The target is a DUF2853 domain-containing protein from a Verrucomicrobiales bacterium.

Target sequence: MSRLDDLMEQYISDLTEMGEPVDKKFLFAVVKACGPAIYRKDSSLVASSDPEELGRVKNNFLIGKLGLKDTEKVDAGLAEVAQKYSKPNKHRVVFYYLLARKFKKRAALMR

Starting nanobody, numbered sequentially along the chain: DVQLVESGGGLVQPGGSLRLSCAASESTLSKLIMAWYRQGPGEQRELVAVILPDGVTNYADSVKGRFTISRDNAKNMVYLLMSNLRPEDTAVYYCNRLGGDPWGQGTQVTVSS

Folding the sequences together gives this model.
Amino acid sequence: MSRLDDLMEQYISDLTEMGEPVDKKFLFAVVKACGPAIYRKDSSLVASSDPEELGRVKNNFLIGKLGLKDTEKVDAGLAEVAQKYSKPNKHRVVFYYLLARKFKKRAALMR
Amino acid sequence: DVQLVESGGGLVQPGGSLRLSCAASESTLSKLIMAWYRQGPGEQRELVAVILPDGVTNYADSVKGRFTISRDNAKNMVYLLMSNLRPEDTAVYYCNRLGGDPWGQGTQVTVSS
Repeated sequence: MSRLDDLMEQYISDLTEMGEPVDKKFLFAVVKACGPAIYRKDSSLVASSDPEELGRVKNNFLIGKLGLKDTEKVDAGLAEVAQKYSKPNKHRVVFYYLLARKFKKRAALMR
Repeated sequence: DVQLVESGGGLVQPGGSLRLSCAASESTLSKLIMAWYRQGPGEQRELVAVILPDGVTNYADSVKGRFTISRDNAKNMVYLLMSNLRPEDTAVYYCNRLGGDPWGQGTQVTVSS
């Protein structure tokens, strides 16, 4: 079993625990978008207590990658997903998956 | 869009306290992720605290336990309460939306004996 297979099981477990749909094709697309960062301790998780991390998610992922406009809706959605995925060790892949679904940007990552 | 004015800075002794204020002239801050940043002499601007719309707060390690960010939605204000101040906290402090642009003039905090 590969390291990726182990991570995928953890991602699916978190999504299932939250009662979220598991769209494996899209989950793989998010894995590709995160790249090798998913294997590093300092970059594979989203630290909920690190304000710099929230800034990077907003600016680099939501605005930059997903092409969202910087409006109050982005701030509200980021806060809602952060509240919903309340585990201290938030997988970046799961966090991004939930955000992209929240903002209906699945297609932006499937290319 | 939203114009933000910082105030409350000043000269304070080590161990002292200050409360910074951030006022918006127009739109409601309650739905925004608001943040305090600081920029010391010759340094890059760094993020020190955030407050999310639901009231959740996060802090840089350098200020945890000493700084408290808060929001008063009725007054459309954001605050930074700074306690147990140290010389290394000397900086111009700015408030903004998380990742926002442009920047106000900021408010100077100087911690010196």

All structures and outcomes described here are computed predictions, plausible but not confirmed by measurement.

## Design 1: K31Y and R97N

With K31Y in CDR1 and R97N in CDR3, the design scores far below the starting nanobody, which is the reference until a design outscores it. In the reference, K31 rests against target E72, while R97 forms a salt bridge with target D70 and hydrogen-bonds to its backbone. The edited binder cannot be placed reliably on the target. Losing positive charges beside acidic residues is a plausible cause, though neither edit is tested alone.

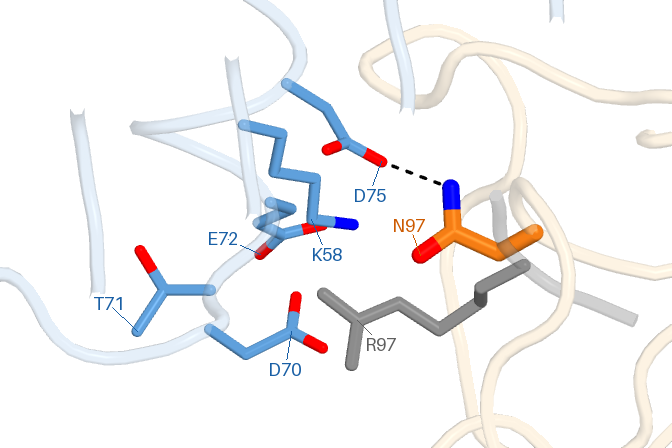
R97N near target K58, D70, T71, E72 and D75, with the old side chain in gray, the new one in orange and target residues in blue. Only one of the repeated predictions is pictured each time, with dashes for its possible hydrogen bonds; the text follows the consensus of the predictions, so the two can differ.

## Design 2: V50R and L98V

Combining V50R in CDR2 with L98V in CDR3 greatly reduces predicted binding. V50 originally meets target P51, and L98 lies against target helix residues L54 and G55 while its backbone bonds to target K58. No dependable binding mode remains. A long, charged arginine may fit poorly against the proline, and a shorter valine may fail to reach the helix.

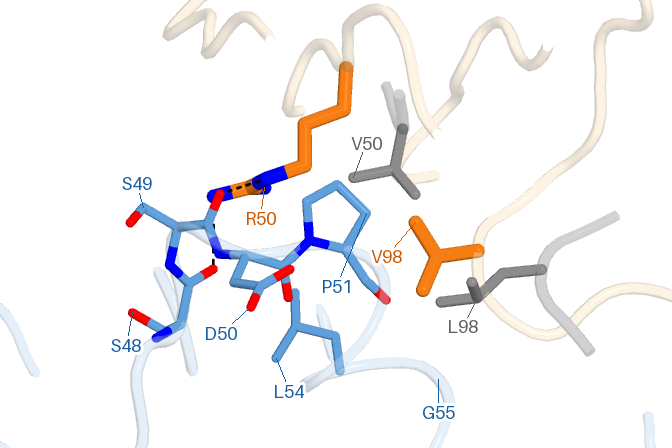
L98V and V50R with target S49, P51, L54 and G55.

## Design 3: I33V and T57S

The pair I33V in CDR1 and T57S in CDR2 is predicted to be very harmful. I33 sits against target D75 and L78 and makes a backbone hydrogen bond to D75, whereas T57 has no lasting contact. Each edit removes only a methyl group, yet the complex becomes uncertain. Thinner packing at binder position 33 is the more obvious suspect, but the pairing leaves this unproven.

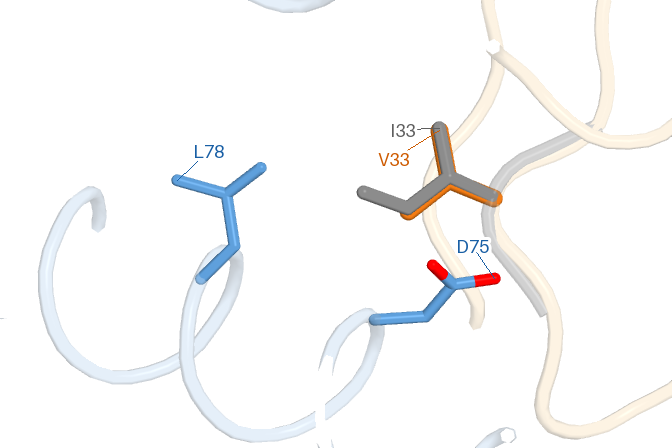
I33V, laid onto the reference pose, beside target D75 and L78.

## Design 4: I33T

On its own, I33T in CDR1 scores far below the reference. Threonine keeps the branched shape of isoleucine but is smaller and polar, and no trustworthy arrangement replaces the original contacts with target D75 and L78. Together with design 3, this suggests that the helix surface around target L78 needs the full nonpolar bulk of isoleucine.

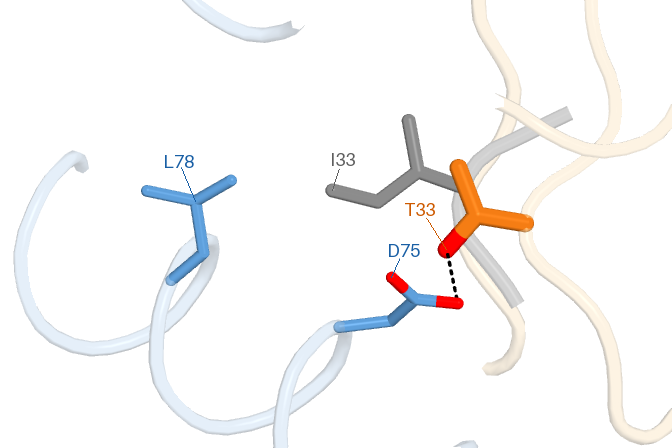
I33T beside target D75 and L78.

## Design 5: L52D and R97K

Predicted binding is sharply reduced by L52D in CDR2 together with R97K in CDR3. In the reference, L52 covers target A79 and R97 pairs with target D70; the variant's contacts cannot be assigned. Aspartate would put a charge against a nonpolar methyl group. Lysine stays positive but lacks arginine's broad set of hydrogen-bond donors, so either edit could be responsible.

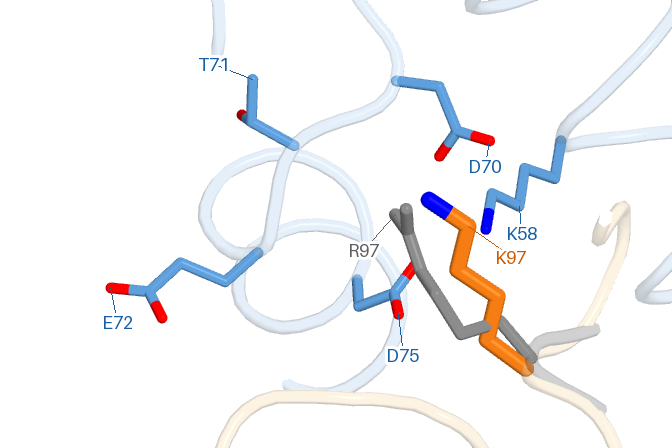
R97K, laid onto the reference pose, among target K58, D70, T71, E72 and D75.

## Design 6: V50L and Y59A

The CDR2 edits V50L and Y59A give a design that scores below the reference. V50 contacts target P51, and Y59 only grazes target S49 and P51. The decline is smaller than in the preceding designs, although the binder's placement is again unreliable. Leucine may crowd the proline, or removing the tyrosine ring may deprive CDR2 of support.

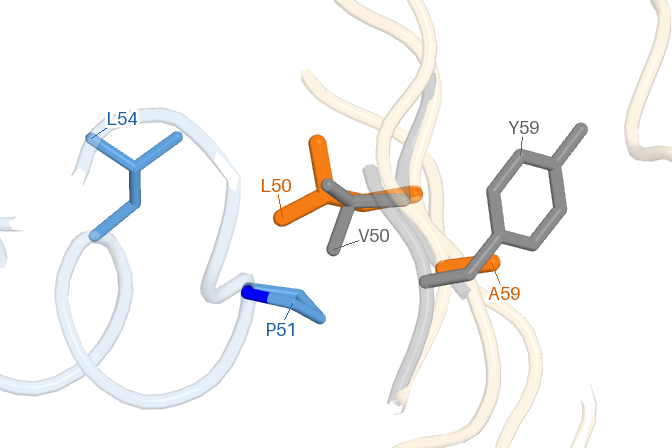
V50L and Y59A with target P51 and L54.

## Design 7: N58T and G99L

Together, N58T in CDR2 and G99L in CDR3 are predicted to be strongly harmful. N58 lies against target loop residues S49 and P51, and G99 brushes target N59 and D70. The variant has no convincing docked structure. Leucine needs more room than glycine and permits fewer backbone shapes, which could distort CDR3, but this comparison cannot separate the edits.

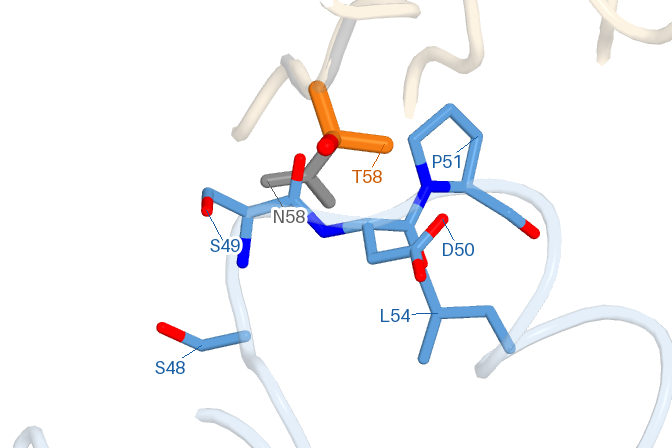
N58T, laid onto the reference pose, near target S48, S49, D50 and P51.

## Design 8: Y59R and G99R

A design carrying Y59R in CDR2 and G99R in CDR3 scores far below the reference. Both original residues make only glancing contact, Y59 with target S49 and P51, and G99 with target N59 and D70. Where the arginines would sit is unclear. As in design 7, a large side chain replaces G99, hinting that space or flexibility matters there.

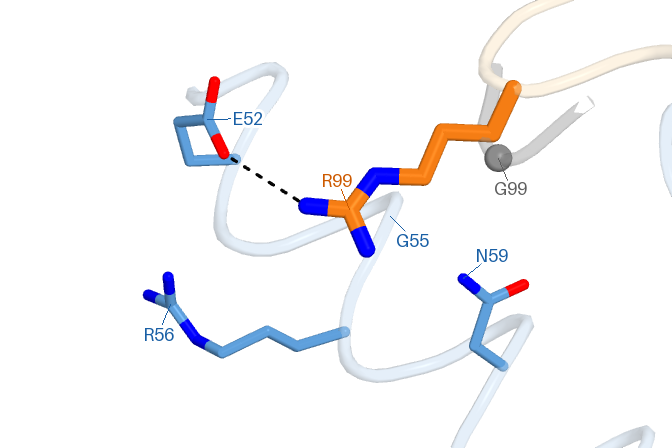
G99R with target E52, G55, R56 and N59.

## Design 9: L32M and G99S

With L32M in CDR1 and G99S in CDR3, predicted binding is greatly reduced. L32 originally leans on target E72, and G99 lies at the fringe of target N59 and D70. The new interface is too uncertain to interpret. Even serine may be too much at binder position 99, or flexible methionine may hold CDR1 less firmly than leucine.

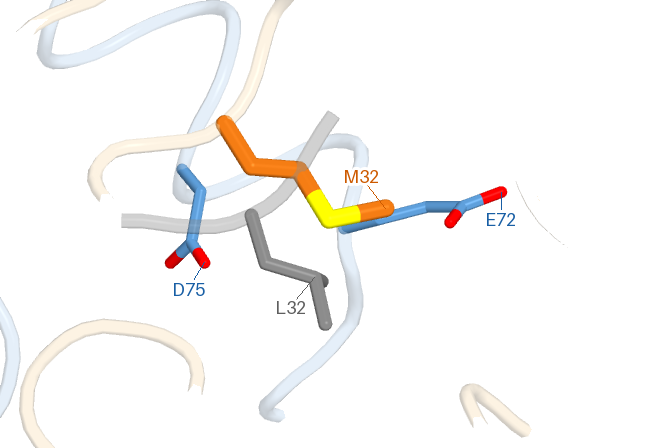
L32M beside target E72 and D75.

## Design 10: K31P and G100S

With K31P in CDR1 and G100S in CDR3, predicted binding is improved, and both edits enter the reference. P31 keeps the contact that lysine makes with target E72. Where G100 has no stable partner, the S100 hydroxyl hydrogen-bonds to target D70. Binder R97 also gains a hydrogen bond to the backbone of target T71 and a salt bridge with target D75.

Proline may stiffen CDR1 while serine secures CDR3 against the acidic loop, though their separate shares are unknown. A positive charge at binder position 31 appears dispensable.

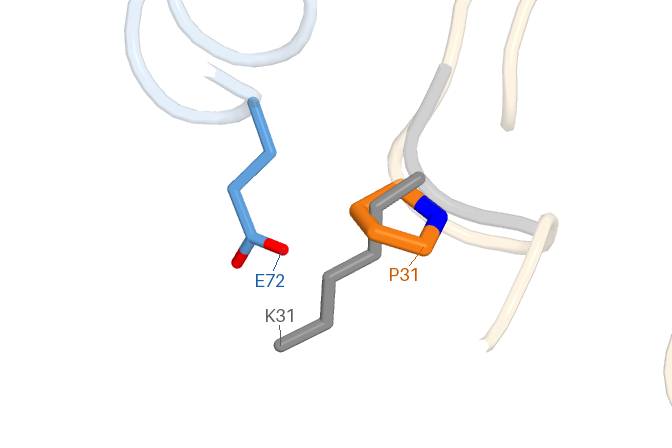
K31P beside target E72.

## Design 11: L52K and N58T

The CDR2 pair L52K and N58T scores far below the new reference. There, L52 covers target A79, while N58 contacts target S49 and P51 and hydrogen-bonds to the backbone of target S48. The variant finds no well-defined position. Designs with either charge at binder position 52 now fare badly, consistent with a need for nonpolar contact, although each carries a second edit.

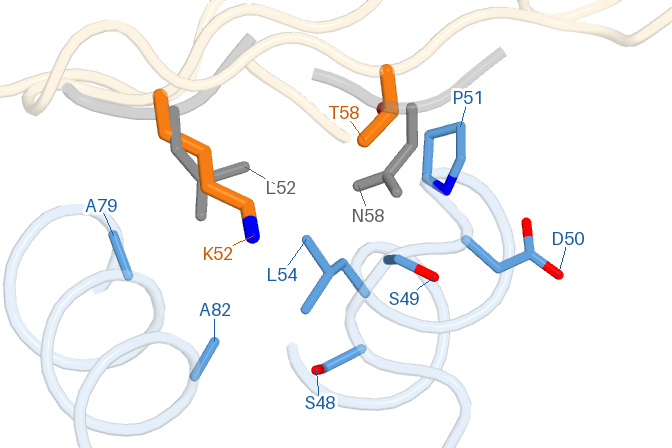
N58T and L52K with target S48, S49, P51, A79 and A82.

## Design 12: P53M

The single CDR2 edit P53M is predicted to be very harmful. P53 sits against target A79 alongside binder L52, and with methionine the complex is no longer modelled reliably. Since both side chains are nonpolar, the loss probably reflects shape: proline is compact and restrains the loop, whereas methionine is long and mobile.

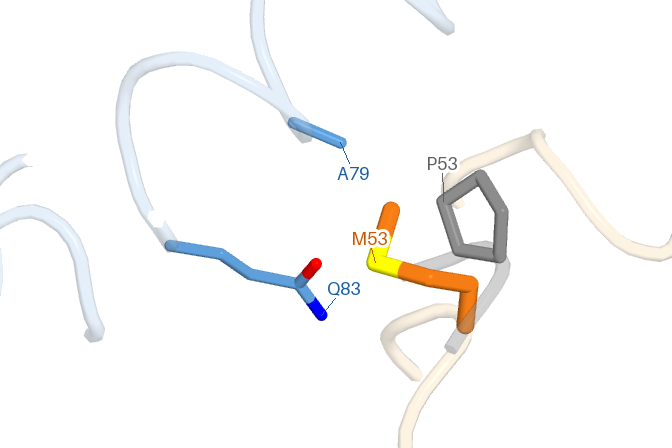
P53M near target A79 and Q83.

## Design 13: G99L and S100T

Editing CDR3 with G99L and S100T reduces predicted binding by a large margin. In the reference, the G99 backbone hydrogen-bonds to target N59 and S100 bonds to target D70. Neither bond can be assessed in the poorly placed variant. Threonine retains a hydroxyl, though its extra methyl could interfere. Every design replacing G99 scores far lower, which points toward the glycine without isolating it.

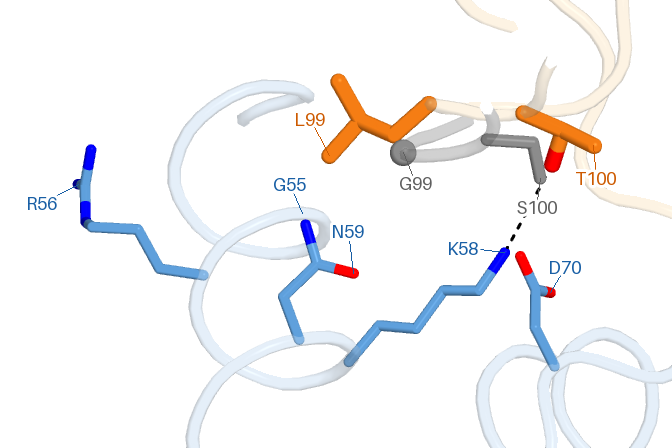
G99L and S100T with target G55, K58, N59 and D70.

## Design 14: N58T and D101E

Pairing N58T in CDR2 with D101E in CDR3 yields a design that scores above the reference and replaces it. T58 keeps the contact with target P51 but gives up those asparagine makes with target S48 and S49. Neither D101 nor E101 engages the target steadily, so these contacts do not explain the gain. Because N58T is accommodated here, its partners G99L and L52K become the likelier causes of the losses in designs 7 and 11.

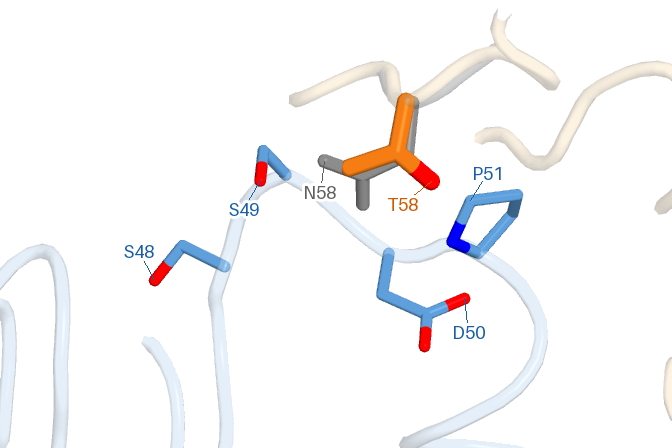
N58T near target S48, S49, D50 and P51.

## Design 15: L32E and S100D

The combination of L32E in CDR1 and S100D in CDR3 is predicted to be severely harmful. L32 rests on target E72, and S100 now hydrogen-bonds to target K58 as well as D70. No credible complex emerges for the variant. Each edit would bring a carboxylate beside an acidic target residue, making charge repulsion a reasonable explanation at either site.

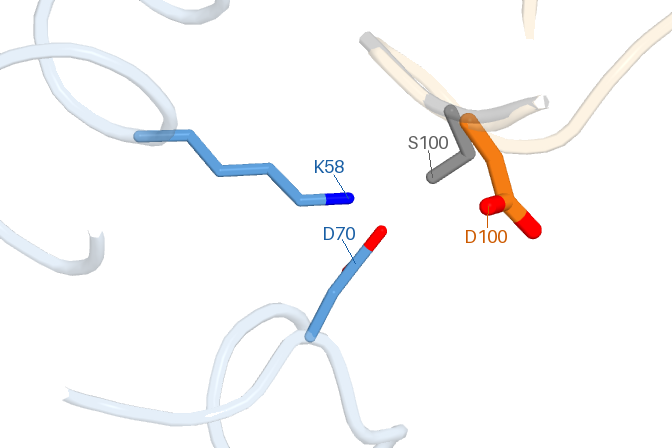
S100D, laid onto the reference pose, near target K58 and D70.

## Design 16: P31N and L32Q

The adjacent CDR1 edits P31N and L32Q reduce predicted binding. Both original residues press against target E72. Q32 maintains that contact, but N31 only skims target E72, D75 and A76. The loop may sit more loosely without the rigid proline ring, and glutamine may replace leucine's nonpolar surface imperfectly.

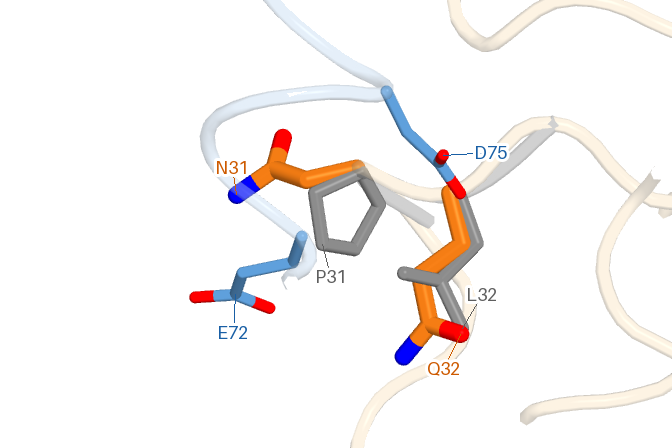
P31N and L32Q beside target E72 and D75.

## Design 17: D54N

With D54N in CDR2, the design scores below the reference. D54 makes only marginal contact with target Q83, whereas N54 hydrogen-bonds to it. Elsewhere, binder framework residue L47 gains a backbone hydrogen bond to target E52, and binder S100 loses its bond to target K58. That loss or the removed charge may outweigh the gains, but the contacts do not settle it. An added local bond need not improve the whole interface.

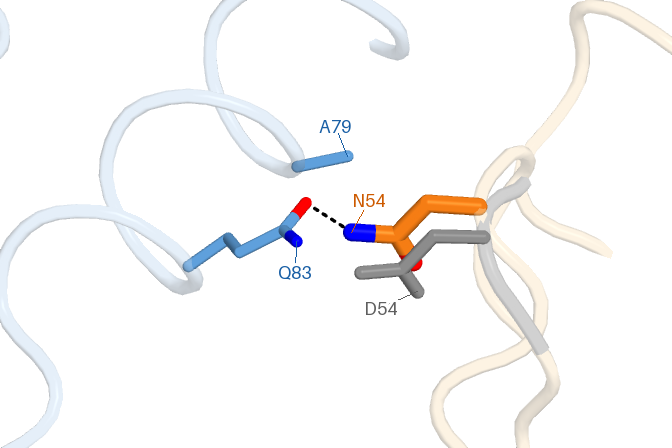
D54N near target A79 and Q83.

## Design 18: L29I

The CDR1 edit L29I is predicted to be helpful and is carried forward. Neither side chain has persistent contact with the target. Nevertheless, binder P31 gains a backbone-to-backbone hydrogen bond with target A76, and binder D54 settles against target Q83. The effect is presumably indirect: isoleucine branches closer to the backbone and may adjust how CDR1 sits against the helix.

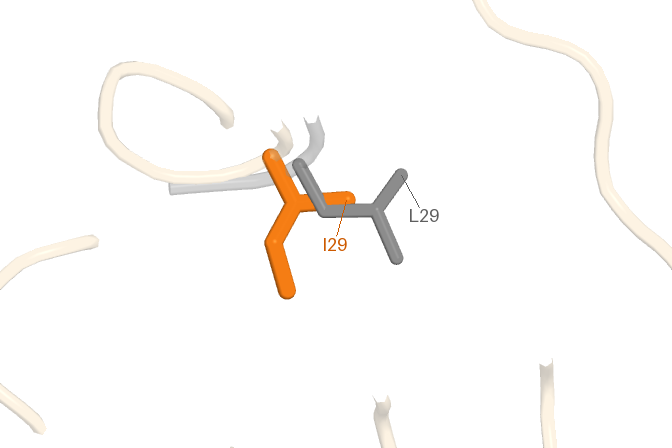
L29I, with no target residue close enough to be drawn.

## The final design

Design 18 is the best overall. It carries L29I, K31P, N58T, G100S and D101E, and its predicted binding is greatly improved over the start, with a confidently modelled interface.

Final sequence: DVQLVESGGGLVQPGGSLRLSCAASESTISPLIMAWYRQGPGEQRELVAVILPDGVTTYADSVKGRFTISRDNAKNMVYLLMSNLRPEDTAVYYCNRLGSEPWGQGTQVTVSS

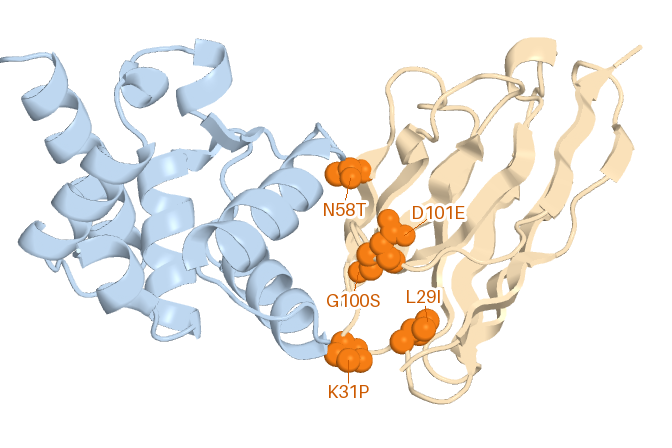
The final complex, with the target in pale blue, the binder in pale orange and side chains that differ from the start as orange spheres.

## What the target wants from a binder

Along the target helix from E72 to Q83, the predictions favor closely fitted nonpolar side chains: binder P31, L32, I33, L52 and P53. Single edits support I33 and P53 most directly. They also favor aspartate over asparagine at binder position 54, and isoleucine over leucine at position 29, behind the interface.

Around target D70 and D75, the favored chemistry is a positive charge and hydrogen-bond donors, supplied by binder R97 and the small, neutral S100. R97 holds its salt bridges despite lying near the like charge of target K58. Binder L98 covers target L54 and G55, while G99 bonds to target N59 through its backbone and seems best left as glycine. Target P51 is met by the uncharged binder residues L47, V50 and T58.

The predictions argue against shrinking I33 or exchanging P53 for a long, flexible residue. Less certainly, because the evidence comes from paired edits, they disfavor replacing R97, shortening L98, adding a side chain at binder position 99, placing charges at 50 or 52, and introducing acids at 32 or 100.